Designing an antibody Fv against the regulator of nucleoside diphosphate kinase

The target, the regulator of nucleoside diphosphate kinase from Gammaproteobacteria: MSSKKASALVIAKTDYLRLMQLIEKTDSDAADALDLEISRAKIVEDAKLPADVVAMNSTLTFSDLDSAEEKTIQLVYPQDADVTQLKISVLSPVGSALIGLKIGGAIEWPVPQGKVRRLKVIAVEQHKQEA

The starting Fv: VH: EVQLVESGGGLVQPGGSLRLSCAASEFSVSSYNMSWVRQAPGKGLEWVSVISKDGSIKYADSVKGRFTISRDSSKNTLYLQMNSLRAEDTAVYYCARWGRSGSGNYWGQGTLVTVSS VL: DIQMTQPPSPLFASVGDRVTITCRASQSIYRFLAWYQQKPGKAPKLLIYKVEFLKSGVPSRFSGSGSETEFTLTISSLQPDDFATYYCQQLLSVPYTFGQGTKVEIK

The two are predicted to dock like this:
Amino acid sequence: MSSKKASALVIAKTDYLRLMQLIEKTDSDAADALDLEISRAKIVEDAKLPADVVAMNSTLTFSDLDSAEEKTIQLVYPQDADVTQLKISVLSPVGSALIGLKIGGAIEWPVPQGKVRRLKVIAVEQHKQEA
Amino acid sequence: EVQLVESGGGLVQPGGSLRLSCAASEFSVSSYNMSWVRQAPGKGLEWVSVISKDGSIKYADSVKGRFTISRDSSKNTLYLQMNSLRAEDTAVYYCARWGRSGSGNYWGQGTLVTVSS
Amino acid sequence: DIQMTQPPSPLFASVGDRVTITCRASQSIYRFLAWYQQKPGKAPKLLIYKVEFLKSGVPSRFSGSGSETEFTLTISSLQPDDFATYYCQQLLSVPYTFGQGTKVEIK
Repeated sequence: MSSKKASALVIAKTDYLRLMQLIEKTDSDAADALDLEISRAKIVEDAKLPADVVAMNSTLTFSDLDSAEEKTIQLVYPQDADVTQLKISVLSPVGSALIGLKIGGAIEWPVPQGKVRRLKVIAVEQHKQEA
Repeated sequence: EVQLVESGGGLVQPGGSLRLSCAASEFSVSSYNMSWVRQAPGKGLEWVSVISKDGSIKYADSVKGRFTISRDSSKNTLYLQMNSLRAEDTAVYYCARWGRSGSGNYWGQGTLVTVSS
Repeated sequence: DIQMTQPPSPLFASVGDRVTITCRASQSIYRFLAWYQQKPGKAPKLLIYKVEFLKSGVPSRFSGSGSETEFTLTISSLQPDDFATYYCQQLLSVPYTFGQGTKVEIK
């Protein structure tokens, strides 16, 4: 949240409305963090969402800032989460920081022993919703 | 149903002290952000204080150092200790529970505090 | 402190009128805004949170809009139950200030 405060966070309207419904039904710290994050967002029509912004169901590729190892994940709604396939719920502690992140943005990913990996977004592929 | 019932209001002289209570039912006061909001007679609403579910506390500048918000989970009660009362503290004091979306979604009926010599 | 400014009271209206109440913040509060209704002798009642979302049980004739510094509460067709005082509140940062209130009275 605070690391993206100076940059406009942009969220597609359909995602915003579904995220708000999810937040209202969920009593967790991740939902509270997500609520704060998206309440600062600029809401745009779905067709006007910039292509370099993480949206729901986006596939993201990160580069580890220390090792240069790449990692690919998908940001999903909780019903589709599967950590073994790197499908990360938007309501997980890490997932709530991903919505609206742009290419060049960074996150800290927790690993065992209380350590963190610093990962930089190098690619975003938005998943277009079809009827 | 969710209920909040304030008590402890009354007439007090300037410089005096008073403790307000807010008894909650149908939810735990420890599980939600809880706040005090006051309204001087014929005037608008003024936020006074909040205690968050994580225990962090904030006050309006007008009451800092004089008022203390607290809660007792065993009695399921929110408190406001008011010291060094001034005439401008005269108001109806409401206890409110914040919803998950960060706004006061349940309010008590209020208790009147009158500070007058 | 973030100042919240509402139009002067009272605002006179008749049953059936479209009523618009404005609220201006002294700096951007993004979407951290709630609207409350208060009737004499009663506690405030939440109508709208996060600018536009109706609390459960609030009639659909109420709606909210705006962002950043300019916000509007709209009553599409005023009903007798809607004569009351309306407050906006910013919830971005302490102190969580209210507007001074706008009283809607019968014309």

The site is mostly helical. It offers a hydrophobic patch (target Y16, L17 and M20), an acidic stretch (target E24, D27, D32 and D35), and a neighbouring surface formed by target L36, S39 and R40. Numbering is sequential along each chain.

Every structure here, and every verdict on whether binding rises, falls or holds, is computed rather than measured. Each variant is made from the best design so far, called the template, and compared with it.

1. Q: Is heavy-chain R100->Y harmful or helpful to the complex? A: Very harmful, by prediction. In the template, this CDR-H3 arginine grazes target I23, E24, T26, D27, D32 and D35. With tyrosine, the Fv cannot be placed reliably on the target. A positive charge may matter near so many acidic residues, even without close contact.

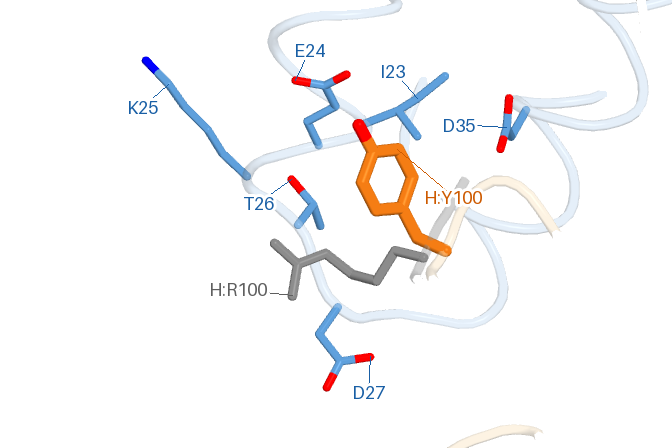
Heavy-chain R100->Y is laid onto the template's pose, with the old side chain gray, the new one orange, and target I23, E24, K25, T26, D27 and D35 blue. In every panel, a dashed line is a polar contact in that particular model; the text follows the consensus of the predictions, so the two can differ.

2. Q: Does the Fv bind better with light-chain Y30->G and F32->Q? A: No, it is predicted to bind far worse. Both CDR-L1 rings rest against target R40, and light-chain F32 also covers target L36 and S39. No dependable complex emerges without them. Lost packing is a likely cause, though the swaps cannot be separated here.

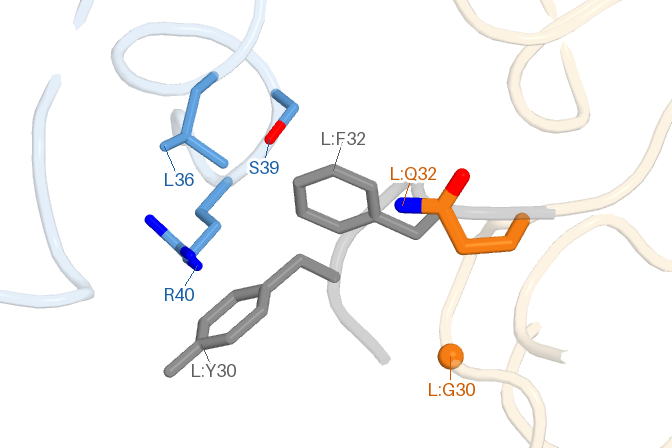
Light-chain Y30->G and F32->Q are shown with target L36, S39 and R40.

3. Q: Do light-chain Y30->V and F53->Y leave binding intact? A: No, they severely impair predicted binding. Light-chain Y30 normally meets target R40, while light-chain F53, in CDR-L2, lies on target Y16, L17 and M20. The variant's placement is uncertain. Valine may be too short, the added hydroxyl may suit the hydrophobic patch poorly, or both.

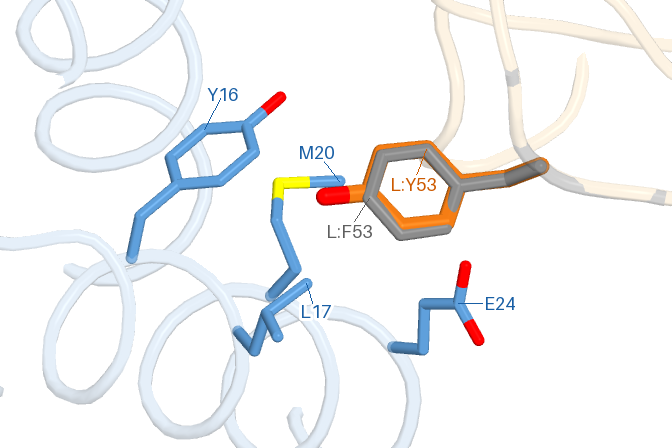
Light-chain F53->Y is laid onto the template's pose beside target Y16, L17, M20 and E24.

4. Q: How do heavy-chain R100->L and light-chain R31->K change affinity? A: They are expected to lower it greatly. The template's light-chain R31 packs against and hydrogen-bonds to target Y16, and its backbone bonds to that of target S39. New contacts cannot be assigned. Lysine keeps the charge but lacks arginine's flat, hydrogen-bonding head, while leucine removes a charge near the acidic stretch. Either could be responsible.

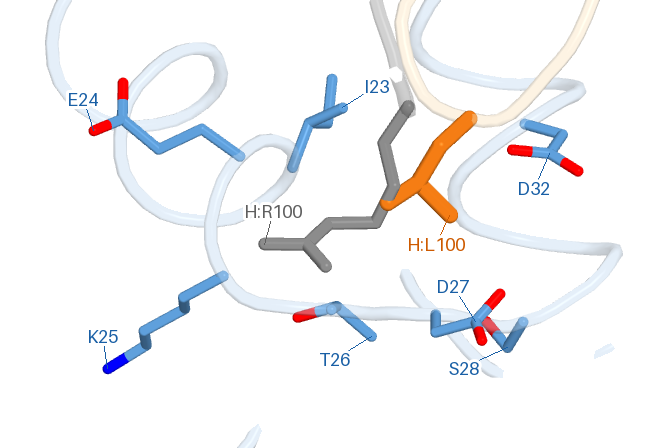
Heavy-chain R100->L is shown with target residues including E24, D27 and D32.

5. Q: Are light-chain Y49->F and F53->M positive, negative or null for affinity? A: Strongly negative, as modelled. The framework residue light-chain Y49 hydrogen-bonds to target E24, and phenylalanine has no hydroxyl to do so. Methionine replaces the ring on the hydrophobic patch with a flexible chain. No trustworthy arrangement results, and either loss could contribute.

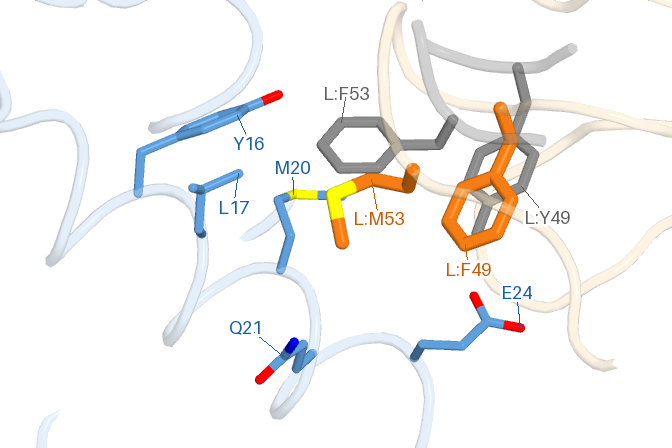
Light-chain Y49->F and F53->M are shown with target Y16, L17, M20, Q21 and E24.

6. Q: Is light-chain F32->D harmful or helpful to the complex? A: It is predicted to be very harmful. The ring against target L36, S39 and R40 gives way to a short acid, and the Fv has no clear position. Although target R40 is positive, this spot appears to need nonpolar packing more than an opposite charge.

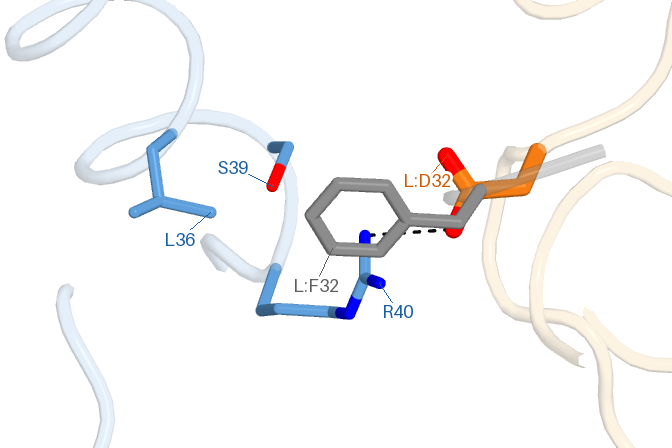
Light-chain F32->D is shown with target L36, S39 and R40.

7. Q: Does the Fv bind better with heavy-chain S28->T and light-chain Y96->W? A: No, computed binding is far worse. Neither original residue, in CDR-H1 and CDR-L3 respectively, touches the target consistently, and the variant yields no reliable complex. The contacts do not explain this loss.

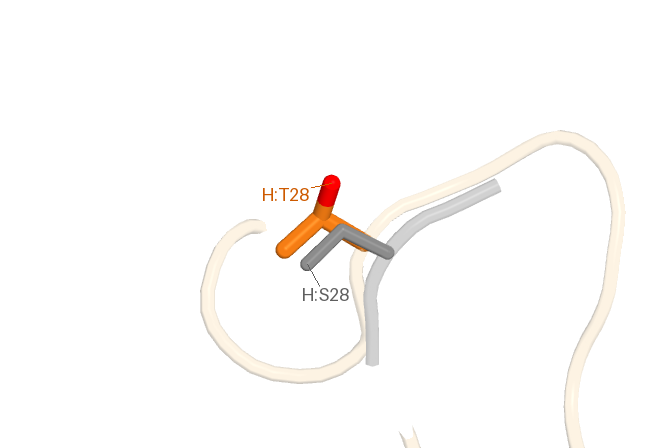
Heavy-chain S28->T is laid onto the template's pose, with no target residue close enough to draw.

8. Q: Does light-chain F53->N leave binding intact? A: No, it sharply impairs modelled binding. A small polar amide replaces the ring on target Y16, L17 and M20, leaving the binding geometry unresolved. This lone swap suggests that the patch needs a broad hydrophobic partner.

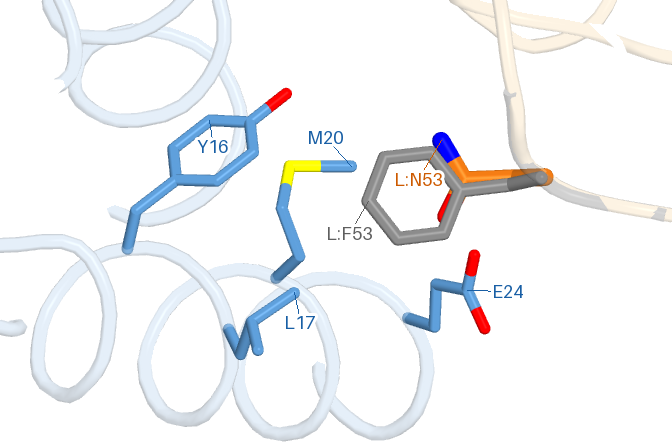
Light-chain F53->N is laid onto the template's pose beside target Y16, L17, M20 and E24.

9. Q: How do heavy-chain R100->K and S101->R change affinity? A: They are expected to leave it about unchanged. Where arginine only skims the target, lysine packs against target D27 and forms a salt bridge with it. The neighbouring position goes from brushing target E24 to resting on target D35. Positive charge seems to suit this region, but the new contacts bring no net gain, and the template stays.

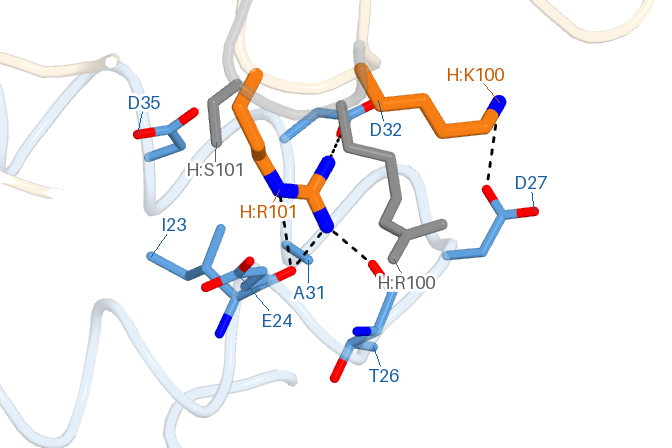
Heavy-chain R100->K and S101->R are shown with target residues including E24, D27, D32 and D35.

10. Q: Are light-chain F32->V and Y96->L positive, negative or null for affinity? A: Negative, by prediction. Valine only brushes target S39, where phenylalanine covers target L36, S39 and R40. Light-chain position 96 still has no lasting contact. Elsewhere, light-chain R31 loses its hydrogen bond to target Y16, while heavy-chain R100 gains a salt bridge to target D27. The losses plausibly outweigh that gain.

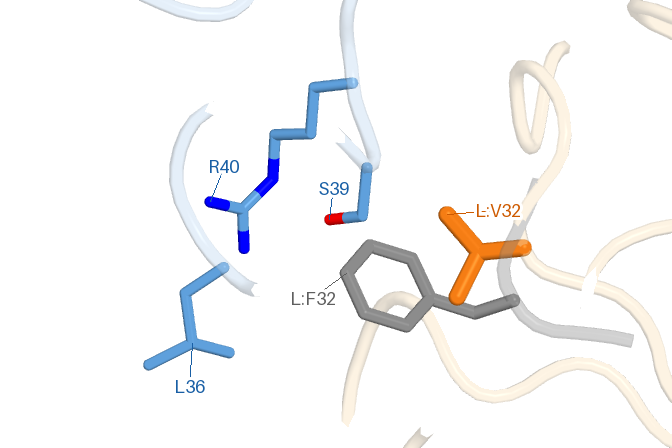
Light-chain F32->V is shown with target L36, S39 and R40.

11. Q: Is heavy-chain S101->D harmful or helpful to the complex? A: Neither; it is computed to be roughly neutral. Aspartate lies against target E24, which serine scarcely reaches. The position seems tolerant, even of a like charge, but the swap is not kept.

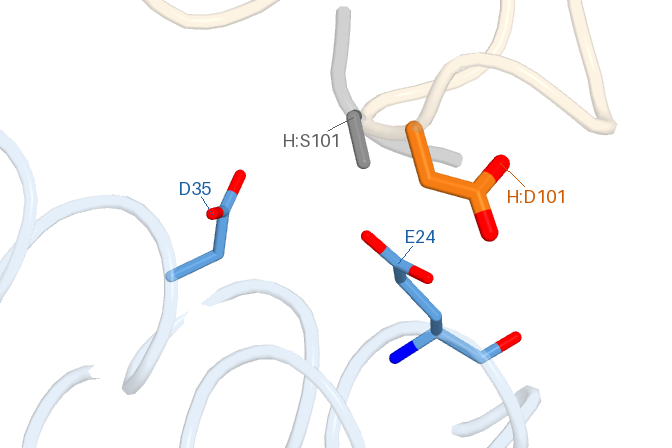
Heavy-chain S101->D is shown with target E24 and D35.

12. Q: Does the Fv bind better with light-chain F32->Y? A: No, predicted binding is worse. The ring that meets target L36, S39 and R40 gains only a hydroxyl, yet the complex becomes uncertain. The loss is smaller than with aspartate, suggesting that the ring helps but the extra bulk or polarity fits poorly.

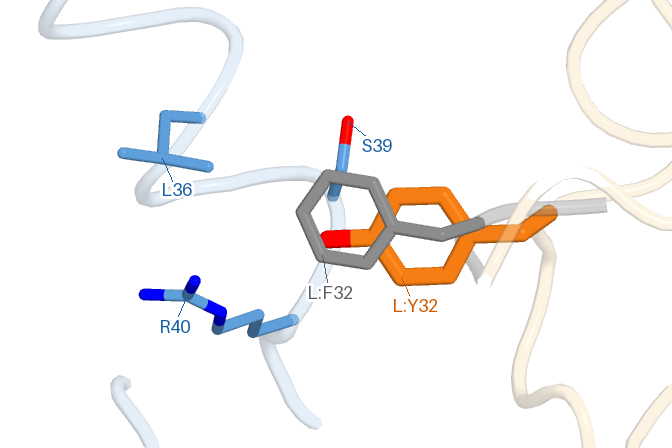
Light-chain F32->Y is shown with target L36, S39 and R40.

13. Q: Does light-chain Y30->S leave binding intact? A: No, it greatly impairs computed binding. Tyrosine lies against target R40, and with serine no convincing placement is found. Aromatic rings pair well with arginine's flat, charged head, and a small hydroxyl side chain is probably no substitute.

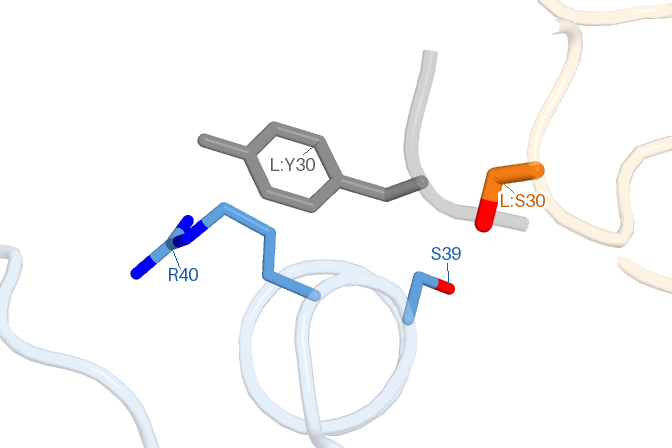
Light-chain Y30->S is shown with target S39 and R40.

14. Q: How does heavy-chain G104->F change affinity? A: It is predicted to raise it. Neither residue at this CDR-H3 position contacts the target steadily, but heavy-chain R100 gains a salt bridge to target D27. Replacing flexible glycine may help position the loop, although that bridge also appears in variant 10 and is no guarantee of improvement. This variant becomes the template.

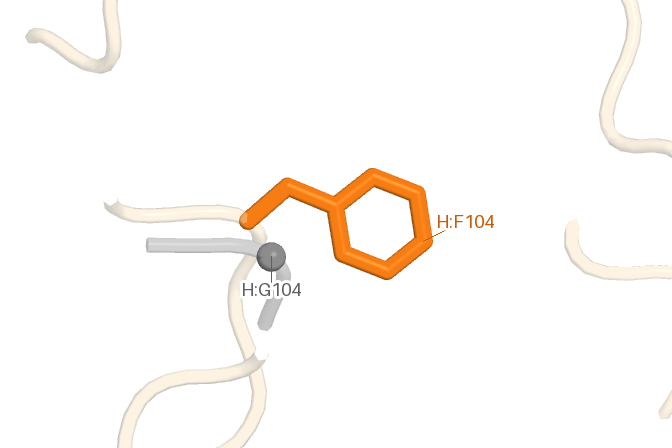
Heavy-chain G104->F is shown, with no target residue close enough to draw.

15. Q: Is light-chain V94->T positive, negative or null for affinity? A: Essentially null, as modelled. This CDR-L3 position has no consistent target contact before or after. Heavy-chain R100 stops packing against target D27, at no evident cost. The swap is not carried forward.

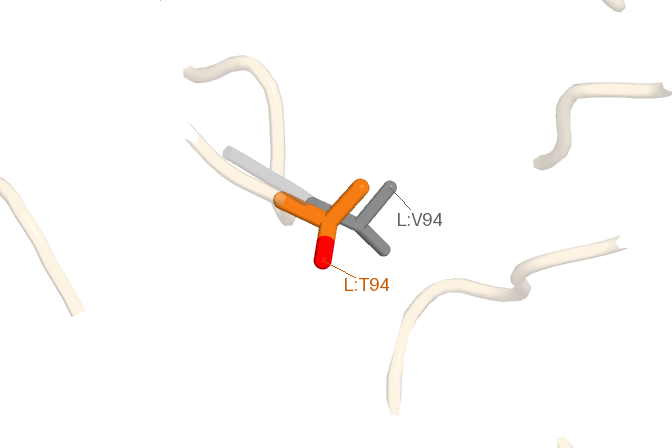
Light-chain V94->T is shown, with no target residue near enough to appear.

16. Q: Are heavy-chain G99->S and S101->I harmful or helpful to the complex? A: Helpful, by prediction. Heavy-chain S101 only grazes target M20, E24 and D35, whereas isoleucine packs against the latter two. Heavy-chain position 99 makes no steady contact either way. Heavy-chain R100 gains hydrogen bonds to the backbone of target I23 and E24, although light-chain R31 now sits near the like charge of target K13. A snugger CDR-H3 may explain the gain, but neither swap can take sole credit. Both join the template.

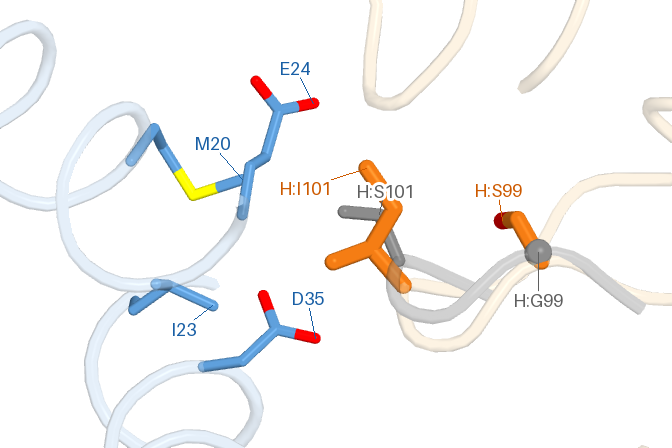
Heavy-chain G99->S and S101->I are shown with target M20, I23, E24 and D35.

17. Q: Does the Fv bind better with heavy-chain I101->S and light-chain F32->Q? A: No, it is expected to bind far worse. The swaps remove the isoleucine against target E24 and D35 and the ring against target L36 and S39, and no reliable complex remains. Lost packing at either place could contribute, and the template stands.

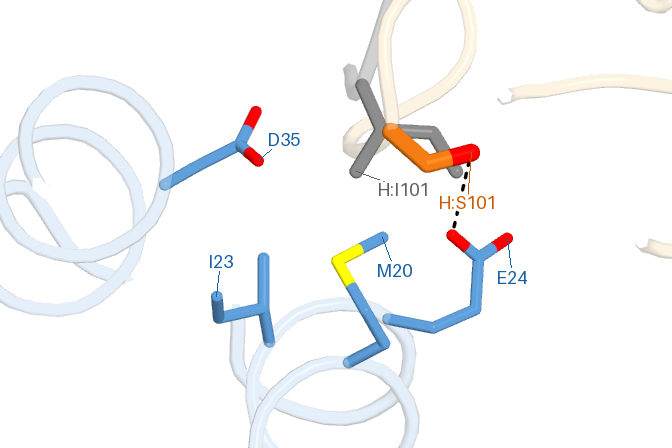
Heavy-chain I101->S is shown with target M20, I23, E24 and D35.

The best design is variant 16, carrying heavy-chain G99->S, S101->I and G104->F. It is predicted to be far better than the start, with moderate confidence in its modelled interface.

Its sequence: VH: EVQLVESGGGLVQPGGSLRLSCAASEFSVSSYNMSWVRQAPGKGLEWVSVISKDGSIKYADSVKGRFTISRDSSKNTLYLQMNSLRAEDTAVYYCARWSRIGSFNYWGQGTLVTVSS VL: DIQMTQPPSPLFASVGDRVTITCRASQSIYRFLAWYQQKPGKAPKLLIYKVEFLKSGVPSRFSGSGSETEFTLTISSLQPDDFATYYCQQLLSVPYTFGQGTKVEIK

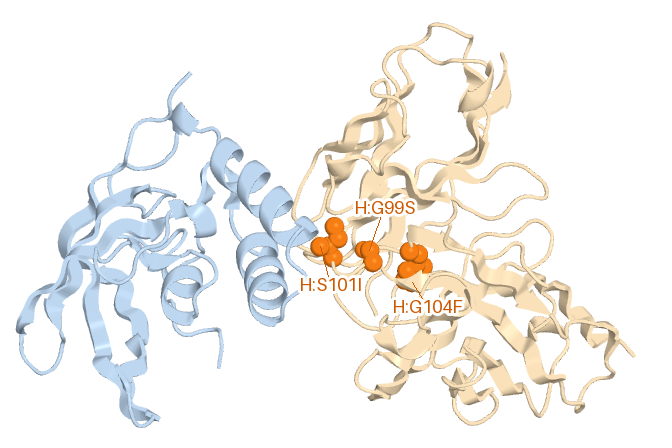
The final complex is shown with the target pale blue, the Fv pale orange, and the side chains that differ from the start as orange spheres.

Against this target, the predictions favor aromatic rings on the light chain: Y30 against target R40, F32 against target L36 and S39, and F53 on target Y16, L17 and M20. Every variant that alters one of them fares worse.

Polar contacts surround these rings. Light-chain R31 hydrogen-bonds to target Y16 and the backbone of target S39, and light-chain Y49 to target E24. Light-chain K50 and E52 form salt bridges with target D35 and K13, respectively. None is swapped alone, so their individual worth is uncertain.

In CDR-H3, the predictions favor a positive side chain at heavy-chain position 100, where the final arginine bridges to target D27 and D32 and bonds to the backbone of target I23, E24 and T26. They also favor heavy-chain I101 together with S99, and heavy-chain F104, which seems to act indirectly. They argue against removing that positive charge, shrinking the light-chain rings or making them more polar, and assuming that residues without target contacts are free to change.